Side-chain substitutions in a minibinder against a Legionellales ubiquinone-binding protein

Target, a ubiquinone-binding protein from Legionellales (possibly a single domain of it): MPRIYKELTVSYTPTQMYELVNDIEHYPHFLPWCVSSRVIDRTPNSVSASLSFAKGGMQKSFSTKNLLVPPNTIEMTLLEGPFKHLRGIWSFHDISTGECRVVLDLEFEFANRILSTMFGPIFQTIAQAMVGSFCDHAKKVYA

Starting binder: SPSLEELLEKMENAEFNEELPEALDEVVEELKRRVGGEGAEEVEYMKYTLIARFAPLWAIAARQ

Backbone model:
Amino acid sequence: MPRIYKELTVSYTPTQMYELVNDIEHYPHFLPWCVSSRVIDRTPNSVSASLSFAKGGMQKSFSTKNLLVPPNTIEMTLLEGPFKHLRGIWSFHDISTGECRVVLDLEFEFANRILSTMFGPIFQTIAQAMVGSFCDHAKKVYA
Amino acid sequence: SPSLEELLEKMENAEFNEELPEALDEVVEELKRRVGGEGAEEVEYMKYTLIARFAPLWAIAARQ
Repeated sequence: MPRIYKELTVSYTPTQMYELVNDIEHYPHFLPWCVSSRVIDRTPNSVSASLSFAKGGMQKSFSTKNLLVPPNTIEMTLLEGPFKHLRGIWSFHDISTGECRVVLDLEFEFANRILSTMFGPIFQTIAQAMVGSFCDHAKKVYA
Repeated sequence: SPSLEELLEKMENAEFNEELPEALDEVVEELKRRVGGEGAEEVEYMKYTLIARFAPLWAIAARQ
């Protein structure tokens, strides 16, 4: 099963990072192409939400089910799209005052064998490039 | 037109805030072209699932 594992250090506490990630209602303000979000249901240990994205006159919506262990862990599962499953675990660990280690553990499996053969390695390359680009950005900001 | 390899390299070198979203979109558009038909919609979903999955990174960058 294809998997992406990455760690990075950020100048936020675990609680701050958890609150940033769990603030789904604000996603349209900062996610590229995200035009709306709606929380469907929220408990202390879960949130279900709908996200809508649009570019070039095309609009797509999908739902996420997130399992929560406040303030350290958010497990995200997206249900629509080309995946049999797409599960990501973000975790936040204290390392010093005002800093935490952020861990991403992403597992994915394409629903379609043609897409799996064609896009599996490319999806992994894309995901790694996104994390790498962020790490380079963080070095410039926090250096 | 640039090859898929060239587009991926552009994405690997893209600045996170200002260049990465469009570089990703260029890769996605090339993949849509290659798969064609109904598969293109699935590839479009891939773009948005990546953005949403990496929401913590975008959240951090937005506070800069």

All structures and binding effects described here are computed predictions, not measurements.

1. Leu50→Met + Leu57→Phe, both in the binder's third helix, raised predicted affinity. Met50 kept the target's Phe123 and exchanged Ile126 for Phe83 and Ala127. Phe57 retained the leucine's contacts with target Trp90, Val131 and Phe134 and also reached Leu104. Fuller occupation of this hydrophobic site may explain the gain, although neither substitution was tested alone. This design replaced the starting binder as the baseline.

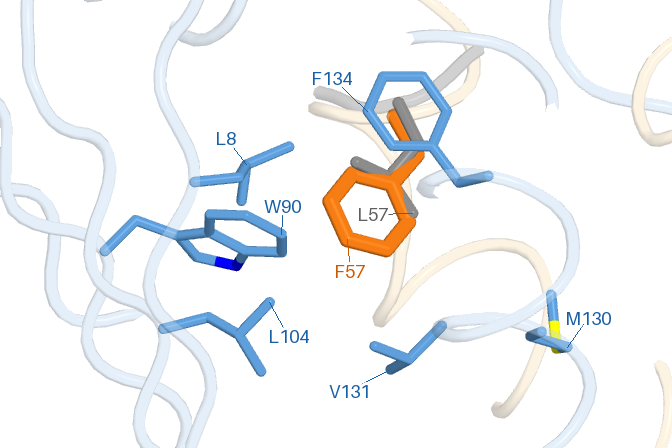
Leu57→Phe near target Trp90, Leu104, Val131 and Phe134, with the old side chain gray, the new one orange and target residues blue. In every panel, a dashed line is a polar contact in that particular model; some don't hold up in repeat predictions, and the text doesn't count them.

2. Ala59→Val + Ala61→Arg, late in the third helix, was inferior to the baseline by the score. Val59 added the target's Leu20 and Tyr27 to an existing contact with Phe30, and Arg61 lay against target His137, which alanine had only grazed. The added contacts did not explain the decline, though branched valine suits a helix less well than alanine. Both alanines were kept.

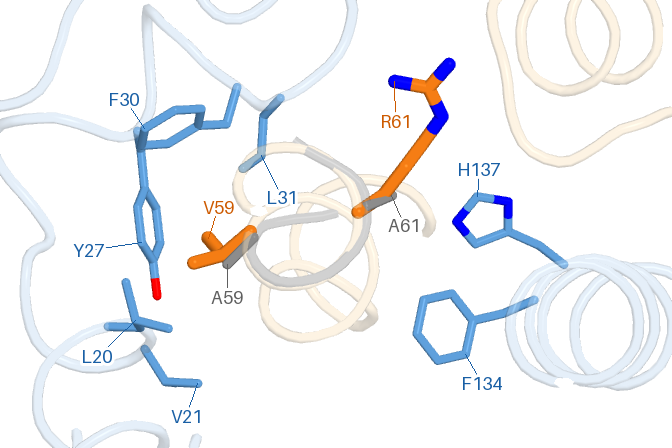
Ala59→Val + Ala61→Arg with target Leu20, Tyr27, Phe30 and His137.

3. Leu4→Ile + Asn17→His was predicted to be tolerated. In the first helix, isoleucine met the target's Ile122 just as leucine had. In the following loop, Asn17 had only brushed target His137, and histidine found no lasting partner. Little was gained or given up at either site, and the baseline stood.

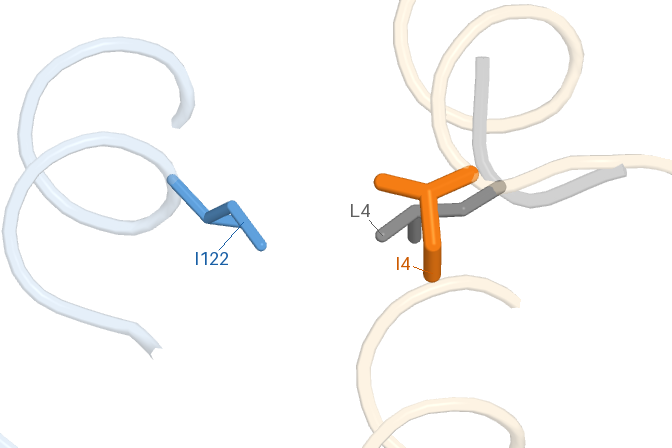
Leu4→Ile beside target Ile122.

4. With Tyr48→Trp + Ala61→Met, both in the third helix, predicted affinity fell sharply. Tyr48 had rested against the target's Trp33, Phe53, Ala54 and Lys60 while hydrogen-bonding to the backbone of Lys55. Tryptophan gained Phe62 but lost Ala54 and the hydrogen bond, while Met61 pressed against target Phe134 and His137. The missing tyrosine hydroxyl was a plausible cause, but position 61 had now been enlarged in two unfavorable pairs and may have contributed. The pair was discarded.

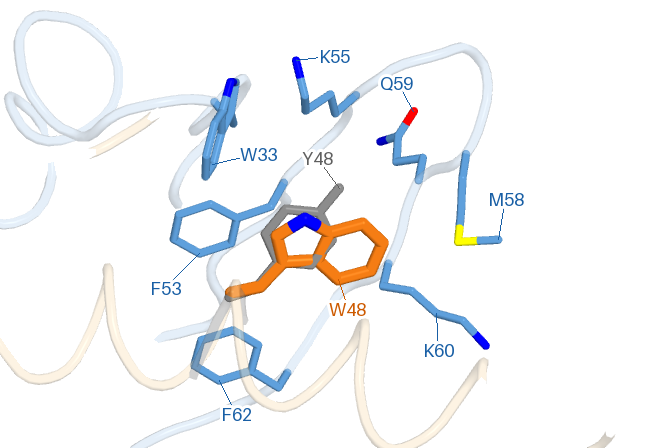
Tyr48→Trp among target Trp33, Phe53, Lys55, Lys60 and Phe62.

5. Ala55→Met + Arg63→Gln left predicted affinity about level. Within the third helix, Met55 extended beyond alanine's partner, target Tyr27, to Val21, Phe30, Leu31 and Trp90. Near the helix end, Gln63 kept target Leu20 and added Tyr12. Elsewhere, the binder's Tyr45 lost its hydrogen bond to the backbone of target Ser61, which may have offset the extra packing. The baseline was unchanged.

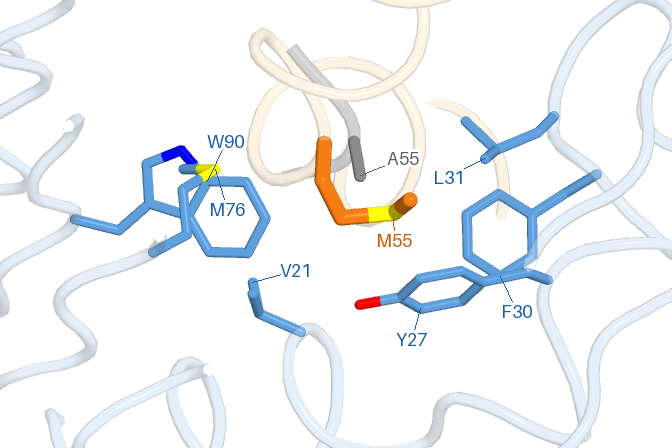
Ala55→Met with target Val21, Tyr27, Phe30, Leu31 and Trp90.

6. Leu4→Phe + Pro56→Gly was neutral by the score and was not adopted. Phe4 still met the target's Ile122, so the first helix accepted an aromatic residue here as well as an aliphatic one. In the third helix, glycine surrendered most of proline's packing against target Val21 and Trp90. Those contacts were apparently dispensable, unless the other substitution compensated.

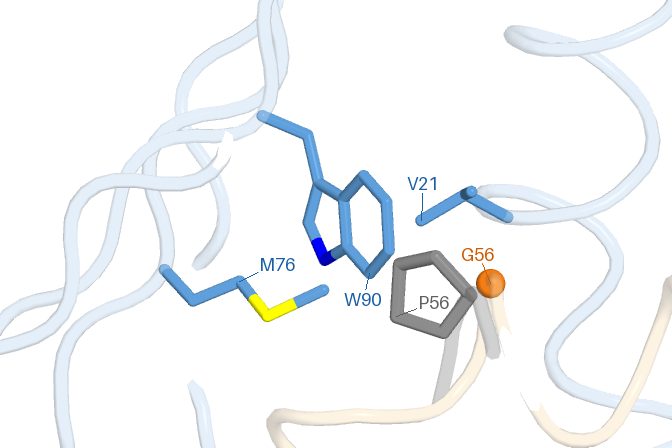
Pro56→Gly near target Val21 and Trp90.

7. Phe16→Leu + Glu22→Tyr was predicted to be damaging. From the first loop, Phe16 had packed against the target's Ser133, Phe134 and His137 and made a backbone hydrogen bond to Ser133. Leucine held only Phe134 and His137. In the second helix, Glu22 had lain at the fringe of target Lys55, whereas tyrosine made no consistent contact. Loss of either the broad ring or the negative charge could have mattered, and the baseline remained.

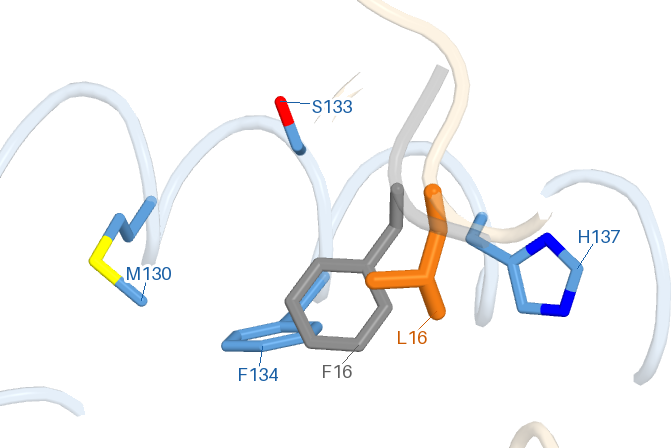
Phe16→Leu beside target Ser133, Phe134 and His137.

8. Val35→Ile + Glu41→Asp produced no clear change in predicted affinity. Ile35, in the second helix, added the target's Leu115 to valine's partners, Met118 and Phe119. Asp41, in the third, preserved the salt bridge to target Lys60 despite its shorter reach. Both substitutions conserved the existing chemistry, and neither was carried forward.

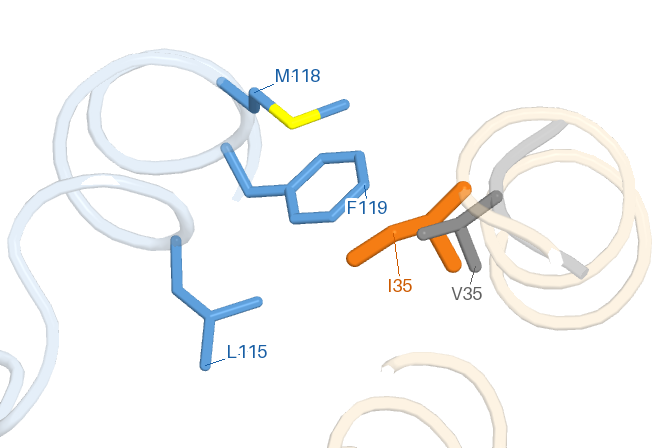
Val35→Ile against target Leu115, Met118 and Phe119.

9. Thr49→Leu + Trp58→Phe, in the third helix, was predicted to be advantageous. Thr49 had sat among the target's Phe62, Leu78 and Phe83; leucine kept Phe83 and reached Leu86 and Leu106 instead of the other two. Phe58 gave up target Phe30 but retained Leu31, Pro32 and Met130. Removing a polar hydroxyl from nonpolar surroundings probably helped, although the smaller ring at position 58 may also have fitted better. Both substitutions joined those of trial 1 in the new baseline.

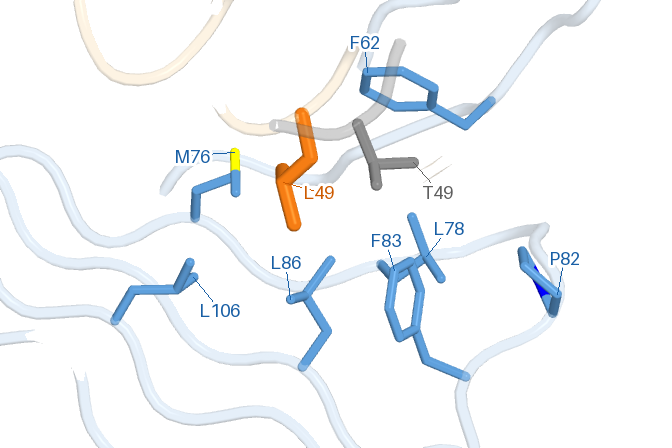
Thr49→Leu among target Phe62, Leu78, Phe83, Leu86 and Leu106.

10. Leu20→Phe + Glu42→Asp lowered predicted affinity relative to this baseline. Phe20, in the second helix, kept the target's Met130 and Ser133 and added Ala129, but the binder's Met11 lost Met130 and its Leu8 lost target Thr125. Asp42, in the third helix, shifted from target Phe110 to Pro82 and Leu115. The larger ring may have disturbed the first helix's seating, though the aspartate could share responsibility. Neither was kept.

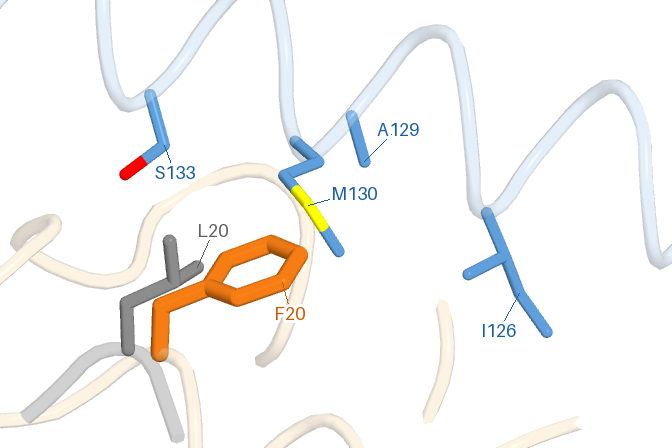
Leu20→Phe near target Ala129, Met130 and Ser133.

11. Glu15→Asp + Lys47→Ser was far inferior by the score. In the first loop, Glu15 had formed a salt bridge with the target's Lys140, which the shorter aspartate lacked. In the third helix, Lys47 had lain against target Trp33, whereas serine merely skimmed Phe123. Each shortening removed an interaction, so either or both could account for the loss. The baseline was retained.

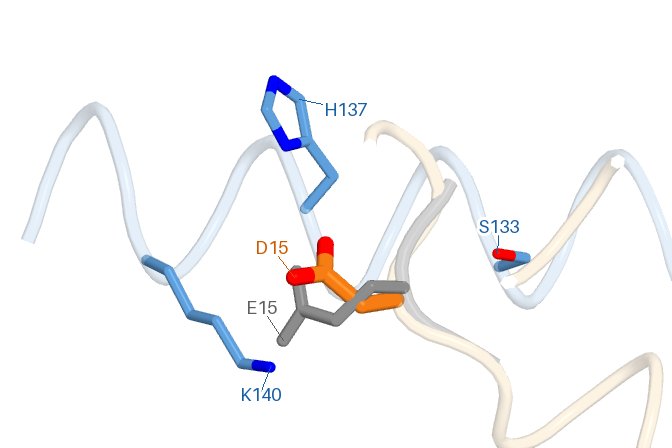
Glu15→Asp with target Ser133, His137 and Lys140.

12. Glu42→Ala + Arg53→Gln, both in the third helix, was predicted to be tolerated. Alanine maintained the contact with the target's Phe110. Arg53 had packed against target Gly88, Trp90 and Leu106 and hydrogen-bonded to the backbones of Ile89 and Asp105. Glutamine lost those two bonds but kept a backbone bond to Trp90 and packed against Trp90 and Leu104. Arginine thus seemed replaceable by a neutral polar residue, at least alongside Ala42. The baseline did not change.

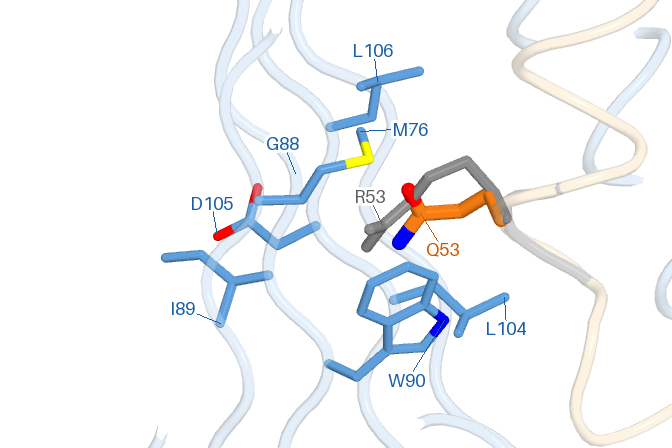
Arg53→Gln near target Ile89, Trp90, Leu104, Asp105 and Leu106.

13. Predicted affinity fell with Leu31→Phe + Phe54→Leu. In the binder's second helix, position 31 left the target's Ile122 and Phe123 for Leu115, Met118 and Phe119. In the third, Leu54 kept only target Met130, losing the ring's contacts with Leu104 and Val131. One side chain may have been too bulky for its original site and the other too small to fill its own. The pair was set aside.

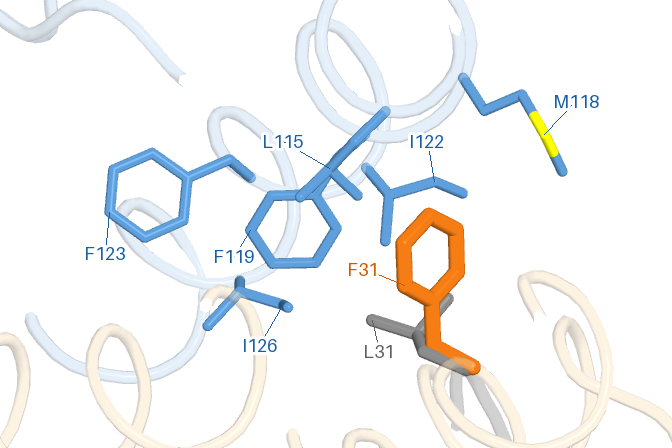
Leu31→Phe with target Leu115, Met118, Phe119, Ile122 and Phe123.

14. Met11→Lys + Arg53→Glu was predicted to be severely damaging and was dropped. Lys11, in the first helix, kept the target's Ile126 and Ala129 but lost Met130. Glu53, in the third, still touched target Trp90 and Leu106 but lacked the hydrogen bonds to Ile89 and Asp105. Because glutamine had lost the same bonds without a net penalty, the likelier cause was unsuitable charge: a carboxylate in the largely hydrophobic interior, a lysine on a nonpolar patch, or both.

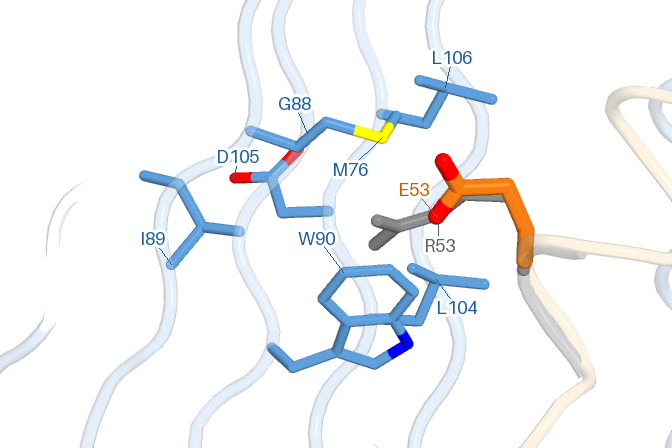
Arg53→Glu near target Ile89, Trp90, Asp105 and Leu106.

15. Phe16→Leu + Leu24→Val brought a large fall in predicted affinity. Unlike in trial 7, Leu16 preserved the loop's contacts with the target's Ser133, Phe134 and His137, including the hydrogen bond. Val24, in the second helix, kept target Ile126 and added Met130, while the binder's Met11 lost Met130. The local contacts did not explain so large an effect, but two unfavorable pairs containing Leu16 suggested a preference for phenylalanine. The baseline held.

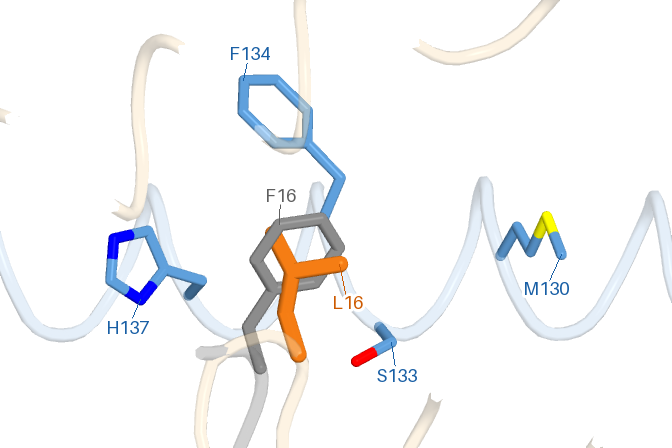
Phe16→Leu with target Met130, Ser133, Phe134 and His137.

16. Leu20→Phe + Leu31→Glu, both in the binder's second helix, was inferior by the score. Phe20 again added the target's Ala129, and the binder's Leu8 and Met11 lost the same contacts as in trial 10. Glu31 made only glancing contact with target Met118 and Ile122, where leucine had packed against Ile122 and Phe123. A charged side chain probably suited this hydrophobic face poorly, although Phe20 may have contributed. Neither substitution was kept.

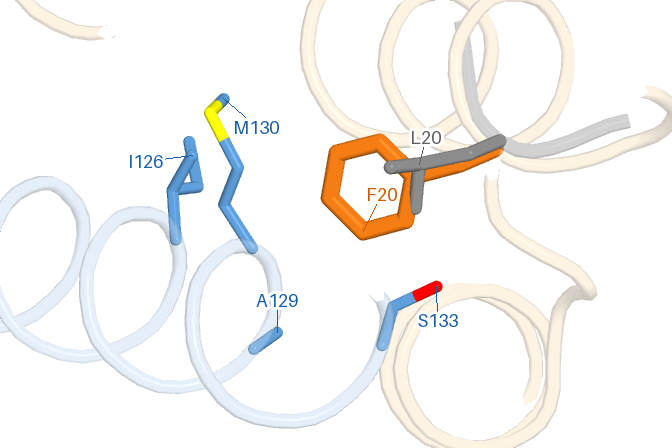
Leu20→Phe beside target Ile126, Ala129, Met130 and Ser133.

The best design was the baseline from trial 9, carrying Thr49→Leu + Leu50→Met + Leu57→Phe + Trp58→Phe. It was far superior to the starting binder by the score, and its interface was predicted with confidence.

Final binder: SPSLEELLEKMENAEFNEELPEALDEVVEELKRRVGGEGAEEVEYMKYLMIARFAPFFAIAARQ

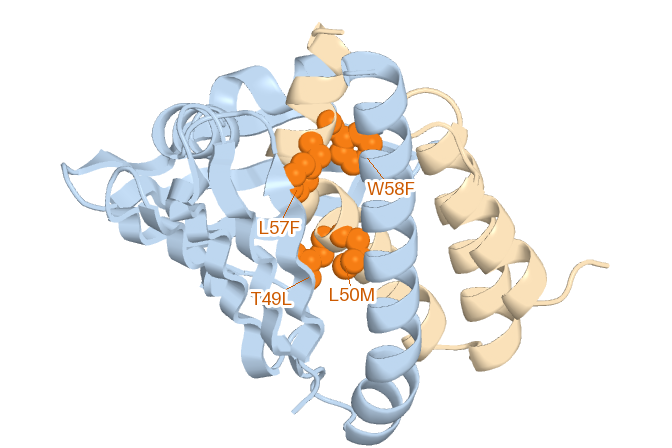
The whole final complex, with the target pale blue, the binder pale orange and side chains that differ from the start as orange spheres.

Against this target, the predictions favor a third helix that fills the hydrophobic site with well-sized side chains. On the binder, these are Leu49 against target Phe83, Leu86 and Leu106; Met50 against Phe123 and Ala127; Phe54 and Phe57 around Leu104; and Phe58 against Pro32 and Met130. They also favor nonpolar Met11, Leu20, Leu24 and Leu31 on the binder along the target's Ile122–Ser133 stretch, with aromatic Phe16 in the loop. The preferred polar features are the binder's Tyr48 beside target Trp33 and Phe53, a long Lys47 against Trp33, a full-length Glu15 reaching Lys140 and an acid at position 41 facing Lys60. Binder position 53 accepts arginine or glutamine, and position 4 accepts varied hydrophobic residues.

The predictions argue against a positive charge at binder position 11, a negative charge at 31 or 53, extra bulk at 20, 31, 48, 59 or 61, and smaller side chains at 15, 16, 24, 47 or 54. Because every substitution was tested in a pair, these individual preferences remain inferences.